The binder covers a mostly helical surface of an actinomycete protein with an alkylhydroperoxidase AhpD family core domain, where nonpolar and aromatic side chains lie beside lysines and an arginine. It is a 73-residue minibinder that meets this surface with two helices. Every structure described here, and every rise, fall or lack of change, is estimated by computation rather than measured.

Target sequence: MPSTSRFRIPKAPITGLYGAVMRLYAKRAFGEVPDGAYVYFHHKPLLKAVMGFEGKVAKWNALDPTLKSLAQLAGAGAIGCSWCLDYGYFAARNDGLDLAKISQVPVWRDSDVFEPLERDVLEYAEAMTATPPTVTDWMVDKLLDQLGTAAVVELTQMIAVENMRSRFNSAVGLQSQGYSDVCELPLATSAGQAGEPDTTPPLTVVRSQA

Starting binder: SKLSLSEKIFLASILITIAAFIAAHAEKKANGEGTEEELEAEAEEIKRDAKELLELFKDEFKLFGEDLKEAAQ

Structure prediction before any mutation:
Amino acid sequence: MPSTSRFRIPKAPITGLYGAVMRLYAKRAFGEVPDGAYVYFHHKPLLKAVMGFEGKVAKWNALDPTLKSLAQLAGAGAIGCSWCLDYGYFAARNDGLDLAKISQVPVWRDSDVFEPLERDVLEYAEAMTATPPTVTDWMVDKLLDQLGTAAVVELTQMIAVENMRSRFNSAVGLQSQGYSDVCELPLATSAGQAGEPDTTPPLTVVRSQA
Amino acid sequence: SKLSLSEKIFLASILITIAAFIAAHAEKKANGEGTEEELEAEAEEIKRDAKELLELFKDEFKLFGEDLKEAAQ
């Protein structure tokens, strides 16, 4: 499926020698050039900083990969970043994770496929993402009890990282670009379902009084 | 070794790509393709980009050099 992004910041060209190398990097890291690259290419020092940080993030291994994926998708869904959901499903597939479970993250409250710990992780990700945040002492204590300190620190930081990614990507207009087309299951297709405002008119509104 | 095989291959691909751009530019100049001004601008762009790429991955290239020195011992 082609990209559906509506770039609010015009696409920078990714050309020349620097662009050629960055396309090689992107294909190795993501499988295809992510739409965000066309935004970051306007600001190469920022691109360098983000690439360096994401390289370190990719090596974190204190948290179970399934819980990490659930947390990231929950953050992305709550913010409404369809690009982040698209890539998140693709990344989970490539890691061999349970797509039947992961695909239900945007509607997890209505799903029965999640274990109690997984629900605690999803709830925590939403609480951290809320504005203002709604994290409680009890949420953290429960996670510490079950996961230990290092895993909870990584979980918390991964959710914060996903907030950063999702807020940037959605703000600049990035949307699905077909990463998850290789997934063979019905997937939640847009952040609009997860974060779409209620547009139902008030019951007492009568518009045609003529 | 401080770098994975995949990281070494990527770093080598950077050097190969730089060499390929330099070679393509030299061929273009030898064939008279473009104005002198266009060729000079292209050469400066390649030089600038190569410098930026080597700086961007300087820590990785440093580790690559260390791995090579260890392998030669």

The first variant combines I14→N in helix 1 with L53→W in helix 2. Binder I14 rests on target V21, and binder L53 on target L17, Y18 and V21. It scores far below the starting design, with no reliable pose. A polar amide on nonpolar surface or an oversized indole could each be responsible.

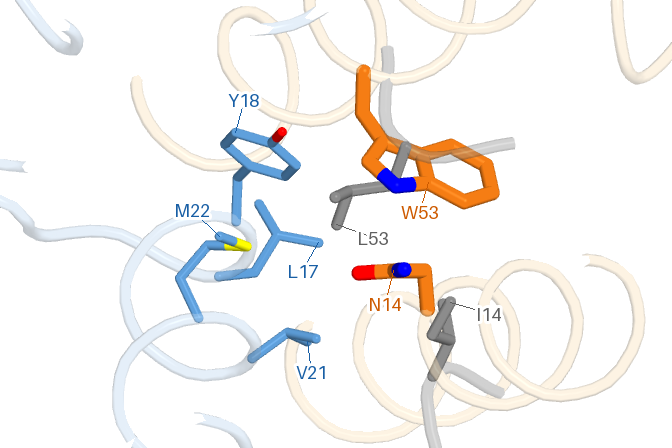
L53→W and I14→N near target L17, Y18, V21 and M22, with old side chains gray, new ones orange and target residues blue. In every panel, a dashed line is a polar contact in that particular model; the description keeps to bonds found in a majority of the models.

F10→Y, D49→Y and L53→M are tried together. Binder F10 lies against target L24, Y25 and R28; binder D49, like L53, touches target L17 and Y18, and also hydrogen-bonds to the Y18 backbone. The variant scores far below the start and cannot be placed confidently. Losing the aspartate's hydrogen bond may matter, but the substitutions are not separated.

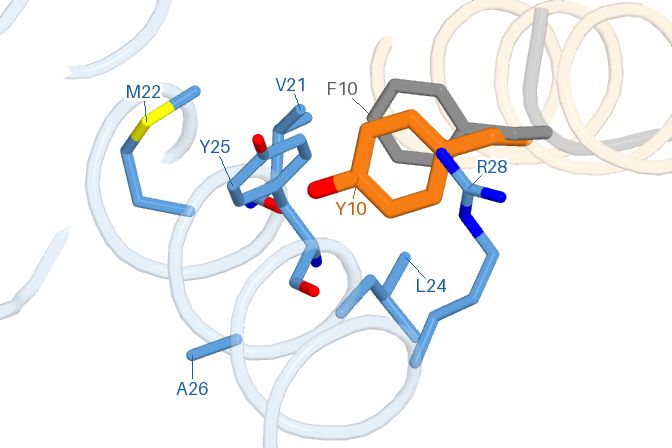
F10→Y, overlaid on the earlier pose, near target L24, Y25 and R28.

I18→V shortens a side chain touching target L17, while L53→I moves a branch point over target L17, Y18 and V21. This pair scores above the start and is carried forward as the best design so far. Both positions keep their partners, and binder T17 loosens against target V21, so the contacts do not explain the gain.

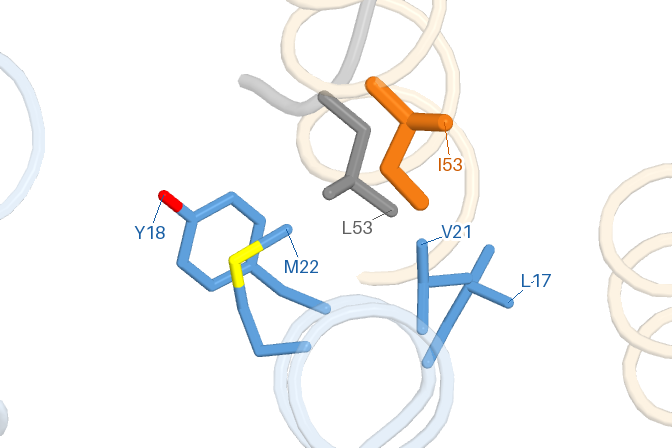
L53→I beside target L17, Y18 and V21.

Next come T17→Y, F21→D and E52→A. Binder T17 grazes target L17, A20, V21 and L24, F21 covers target G16, L17 and A20, and E52 touches target Y18 while forming a salt bridge with target K48. The result scores below the best design so far. The tyrosine settles on target A20 and V21, but the aspartate retains only L17 and the alanine loses the bridge, losses that probably outweigh the added packing.

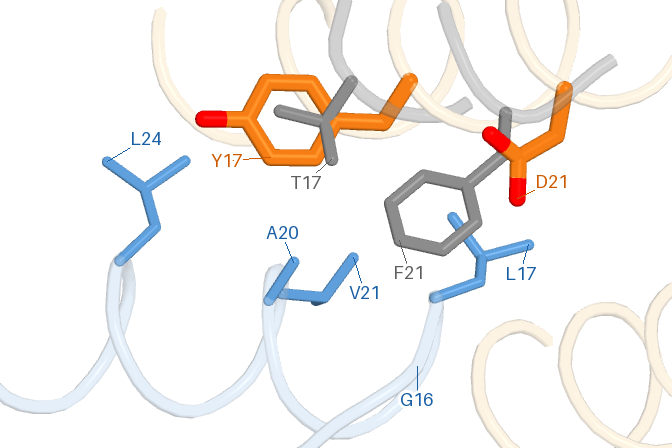
T17→Y and F21→D near target G16, L17, A20 and V21.

F21→K and E52→D again replace the ring over target G16, L17 and A20 and the glutamate paired with target K48. Together they score below the best design so far. The new lysine reaches only target L17, and the aspartate touches target Y18 without a salt bridge. Either loss could contribute.

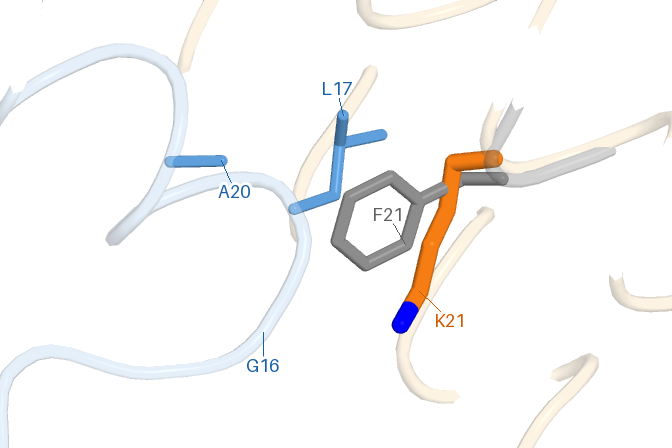
F21→K beside target G16, L17 and A20.

S6→Q lengthens a residue that now only brushes target R28, and F21→W enlarges the ring over target G16, L17 and A20. The variant scores about level with the best design so far and is not kept. Both residues retain their partners, suggesting room for a larger ring beside the glycine.

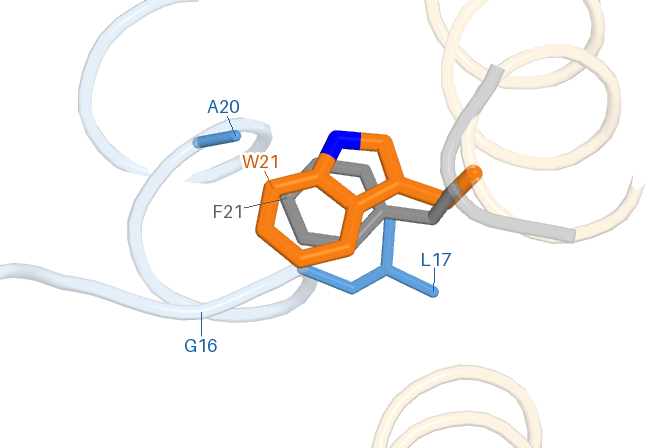
F21→W beside target G16, L17 and A20.

E52→D, at the contact with target Y18 and K48, is now combined with E60→P, at a position lacking a steady partner. This scores below the best design so far. Binder D52 keeps the salt bridge, and binder E45 and D49 gain bridges to target K44 and K48, respectively. However, binder R48 approaches target K48, and binder L56 leaves target M22. Charge repulsion or a proline disturbing helix 2 may account for the drop.

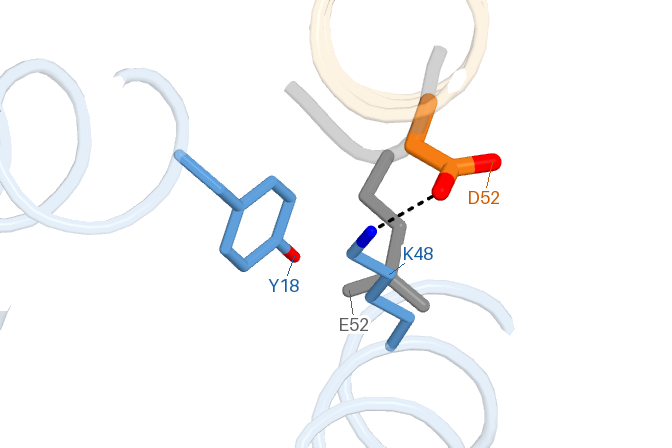
E52→D near target Y18 and K48, with the old binder overlaid on the new pose.

F21→Y and F57→Y add hydroxyls to two rings, the first on target G16, L17 and A20, the second on target M22 and Y25. The pair scores far below the best design so far. Binder Y21 keeps its packing and hydrogen-bonds to the target G16 backbone, but Y57 only skims target Y25. The pose shifts, separating binder E52 from target Y18 and binder L56 from target M22, which casts suspicion on position 57.

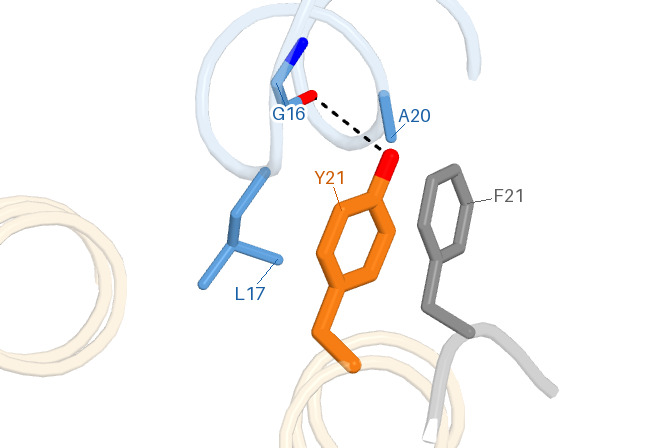
F21→Y near target G16, L17 and A20.

Another variant joins F21→Y, over the same patch, with S6→D, at a faint contact with target R28, and E66→K, which has no steady partner. It scores on a par with the best design so far, which stays in place. Binder Y21 again bonds to the target G16 backbone, and D6 forms a salt bridge with target R28. Tyrosine appears tolerated at position 21, although the added polar contacts bring no net benefit.

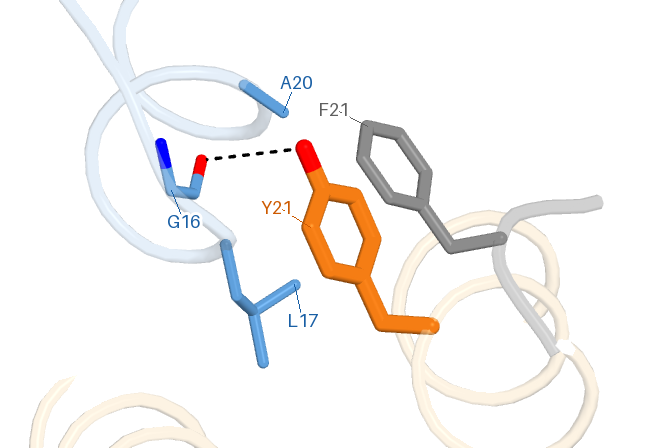
F21→Y with target G16, L17 and A20.

I46→F, D49→L and I53→W add nonpolar bulk to helix 2. Binder I46 grazes target L17, D49 bonds to the target Y18 backbone, and I53 sits against target L17, Y18 and V21. The combination scores far below the best design so far and yields no dependable pose. Crowding at position 53 and loss of the backbone bond are plausible causes, neither tested alone.

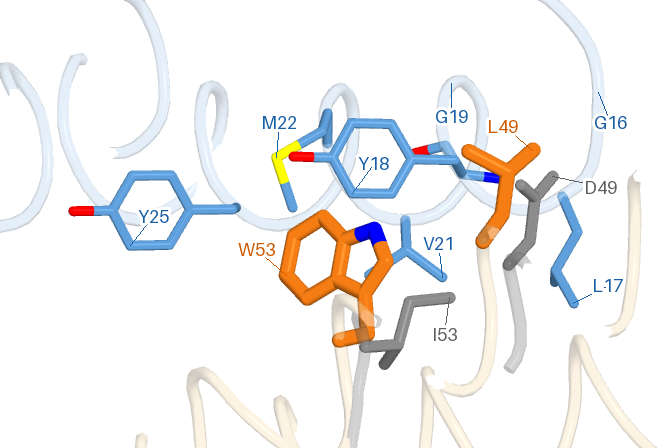
I53→W and D49→L, overlaid on the earlier pose, near target L17, Y18 and V21.

F57→Y alone alters the ring lying against target M22 and Y25. It scores far below the best design so far. The tyrosine makes only glancing contact with target Y25 and M51, and binder E52 and L56 again lose their packing on target Y18 and M22. One hydroxyl is enough, probably because it fits poorly in these nonpolar surroundings and is costly to remove from water.

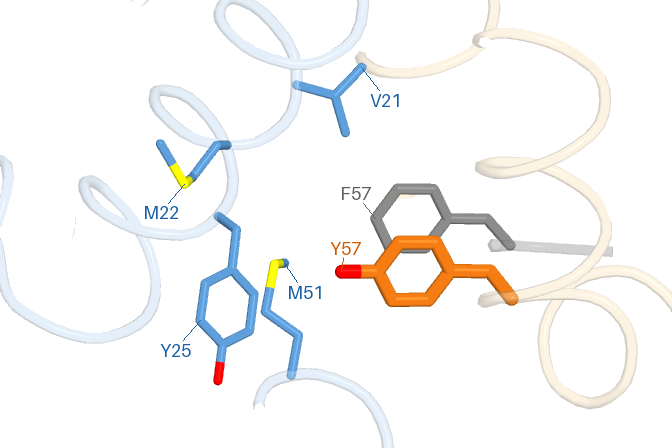
F57→Y among target M22, Y25 and M51.

F10→E puts a carboxylate in place of the ring spanning target L24, Y25 and R28. Against the best design so far, it scores far below. The glutamate forms a salt bridge with R28 and still touches Y25, but loses L24. An exposed ion pair apparently cannot replace the ring's broad nonpolar contact.

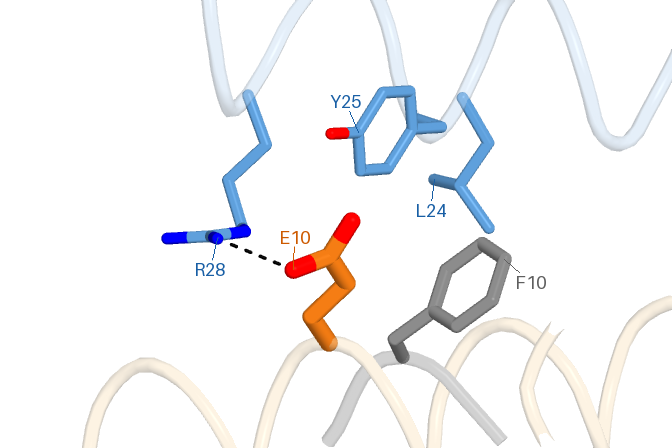
F10→E beside target L24, Y25 and R28.

I22→Y and E60→D, both at positions without steady target contact, accompany F57→Y at target M22 and Y25. This variant scores far below the best design so far. Binder Y22 and D60 find no lasting partners, Y57 merely brushes target Y25, and L56 loses target M22. The pattern resembles F57→Y alone, the likely cause.

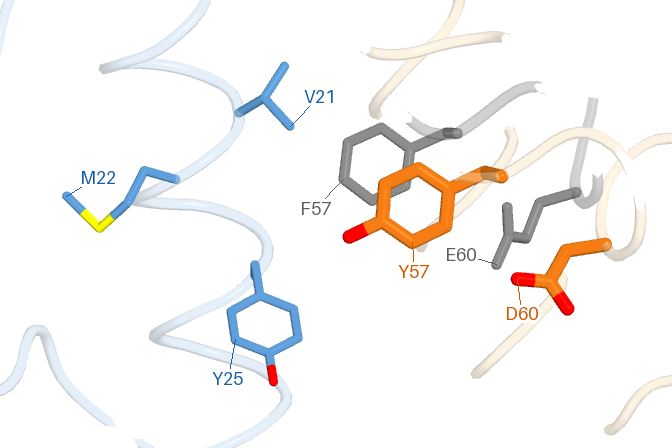
F57→Y and E60→D with target V21, M22 and Y25.

F21→L exchanges the ring on target G16, L17 and A20 for a branched aliphatic side chain. It scores far below the best design so far, and no trustworthy pose emerges. Nonpolar character alone seems insufficient, perhaps because a flat ring better covers the backbone exposed at glycine. Why leucine fares worse than the variants with a charge here is unexplained.

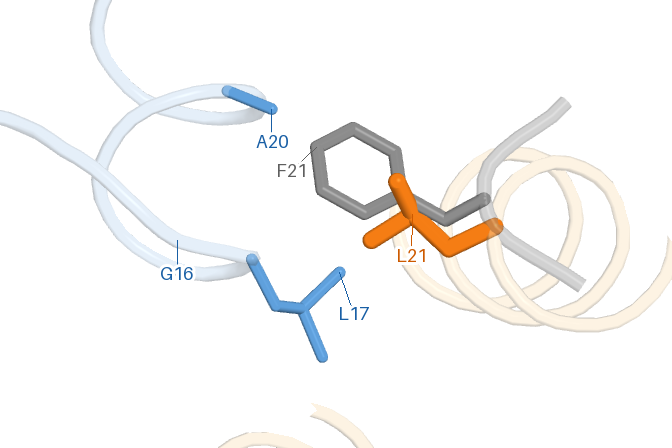
F21→L beside target G16, L17 and A20.

R48→D reverses the charge of a helix 2 residue with no steady target contact. The variant scores above the best design so far and takes its place. Binder D48 only grazes target K48, but binder E45 now forms a salt bridge with target K44, and binder D49 with both K44 and K48, although binder L56 loses target M22. Replacing a positive charge probably lets the neighboring acids engage these lysines more readily.

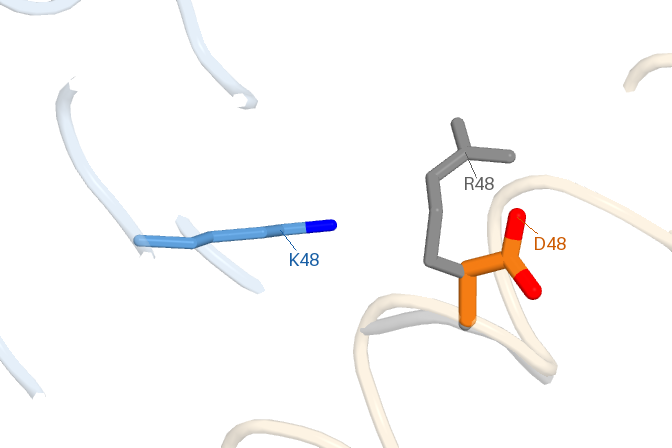
R48→D near target K48, with the old binder overlaid on the new pose.

I14→M places a longer, more flexible side chain at the contact with target V21. It scores below the best design so far. Methionine still touches V21, but the bridges from binder E45 and D49 disappear, while binder E52 pairs with target K48 and L56 regains target M22. The stiffer isoleucine may seat the helices more favorably.

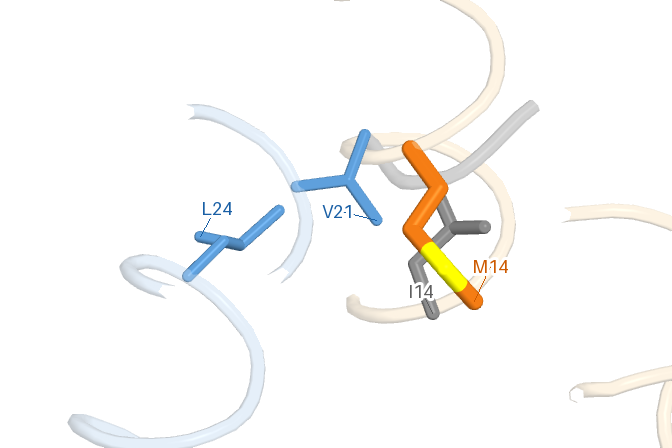
I14→M beside target V21 and L24.

I16→L, V18→I and E52→D are introduced together. Binder I16 has no steady partner, V18 touches target L17, and E52 now leans on target Y18 and K48 without a salt bridge. The variant scores above the best design so far, and all three substitutions are kept. Binder L16 stays out of steady contact, the restored I18 touches target L17, and D52 gives up target Y18 but bridges to K48. Earlier variants with D52 carried R48 and other substitutions, so the shorter acid may benefit from its new surroundings, though its share of the gain is not isolated.

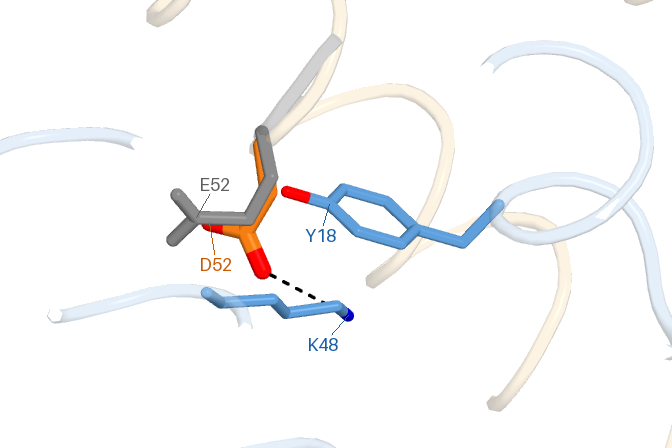
E52→D beside target Y18 and K48.

In the combination E7→D, T17→I and G65→K, binder E7 starts in faint contact with target R28, T17 skims target L17, A20, V21 and L24, and G65 lacks a steady partner. It scores about the same as the best design so far and is not retained. Binder D7 gains a salt bridge and S6 a hydrogen bond to target R28, while I17 remains in loose contact. Extra polar contacts at this arginine again seem to add little.

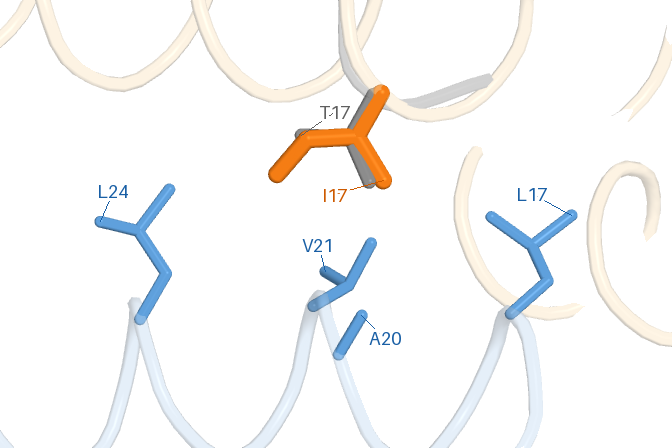
T17→I near target L17, A20, V21 and L24.

The best design overall carries I16→L, R48→D, E52→D and L53→I, with position 18 back at isoleucine. It scores far above the start, and its interface is predicted with confidence.

Final binder: SKLSLSEKIFLASILLTIAAFIAAHAEKKANGEGTEEELEAEAEEIKDDAKDILELFKDEFKLFGEDLKEAAQ

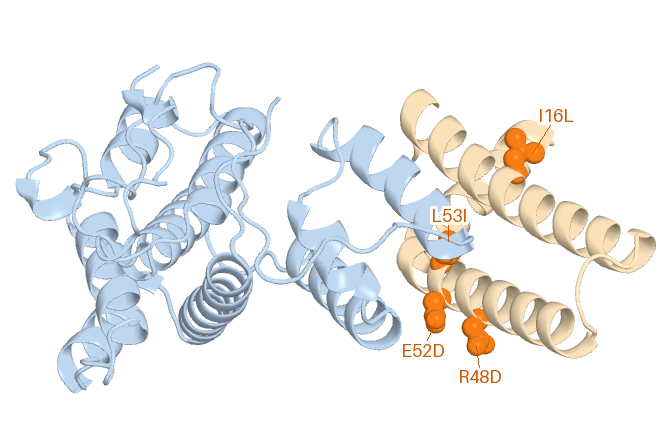
The final complex, with the target pale blue, the binder pale orange and side chains that differ from the start as orange spheres.

The predictions favor a closely fitted nonpolar face bordered by acids. On helix 1, this means phenylalanine at 10 against target L24, Y25 and R28, isoleucine at 14 against V21, isoleucine or valine at 18 against L17, and an aromatic ring at 21 over G16, L17 and A20. On helix 2, they favor isoleucine at 53 against target L17, Y18 and V21, phenylalanine at 57 against Y25, and aspartate at 49 to meet the Y18 backbone. Acids at 45, 48, 49 and 52 complement target K44 and K48, while binder L56 and D59, never varied, meet target M51 and K59.

The predictions disfavor tyrosine at 57, glutamate at 10, methionine at 14, leucine at 21 and arginine at 48. On evidence from combined substitutions only, they also argue against a charge at 21, tryptophan at 53 and replacing D49.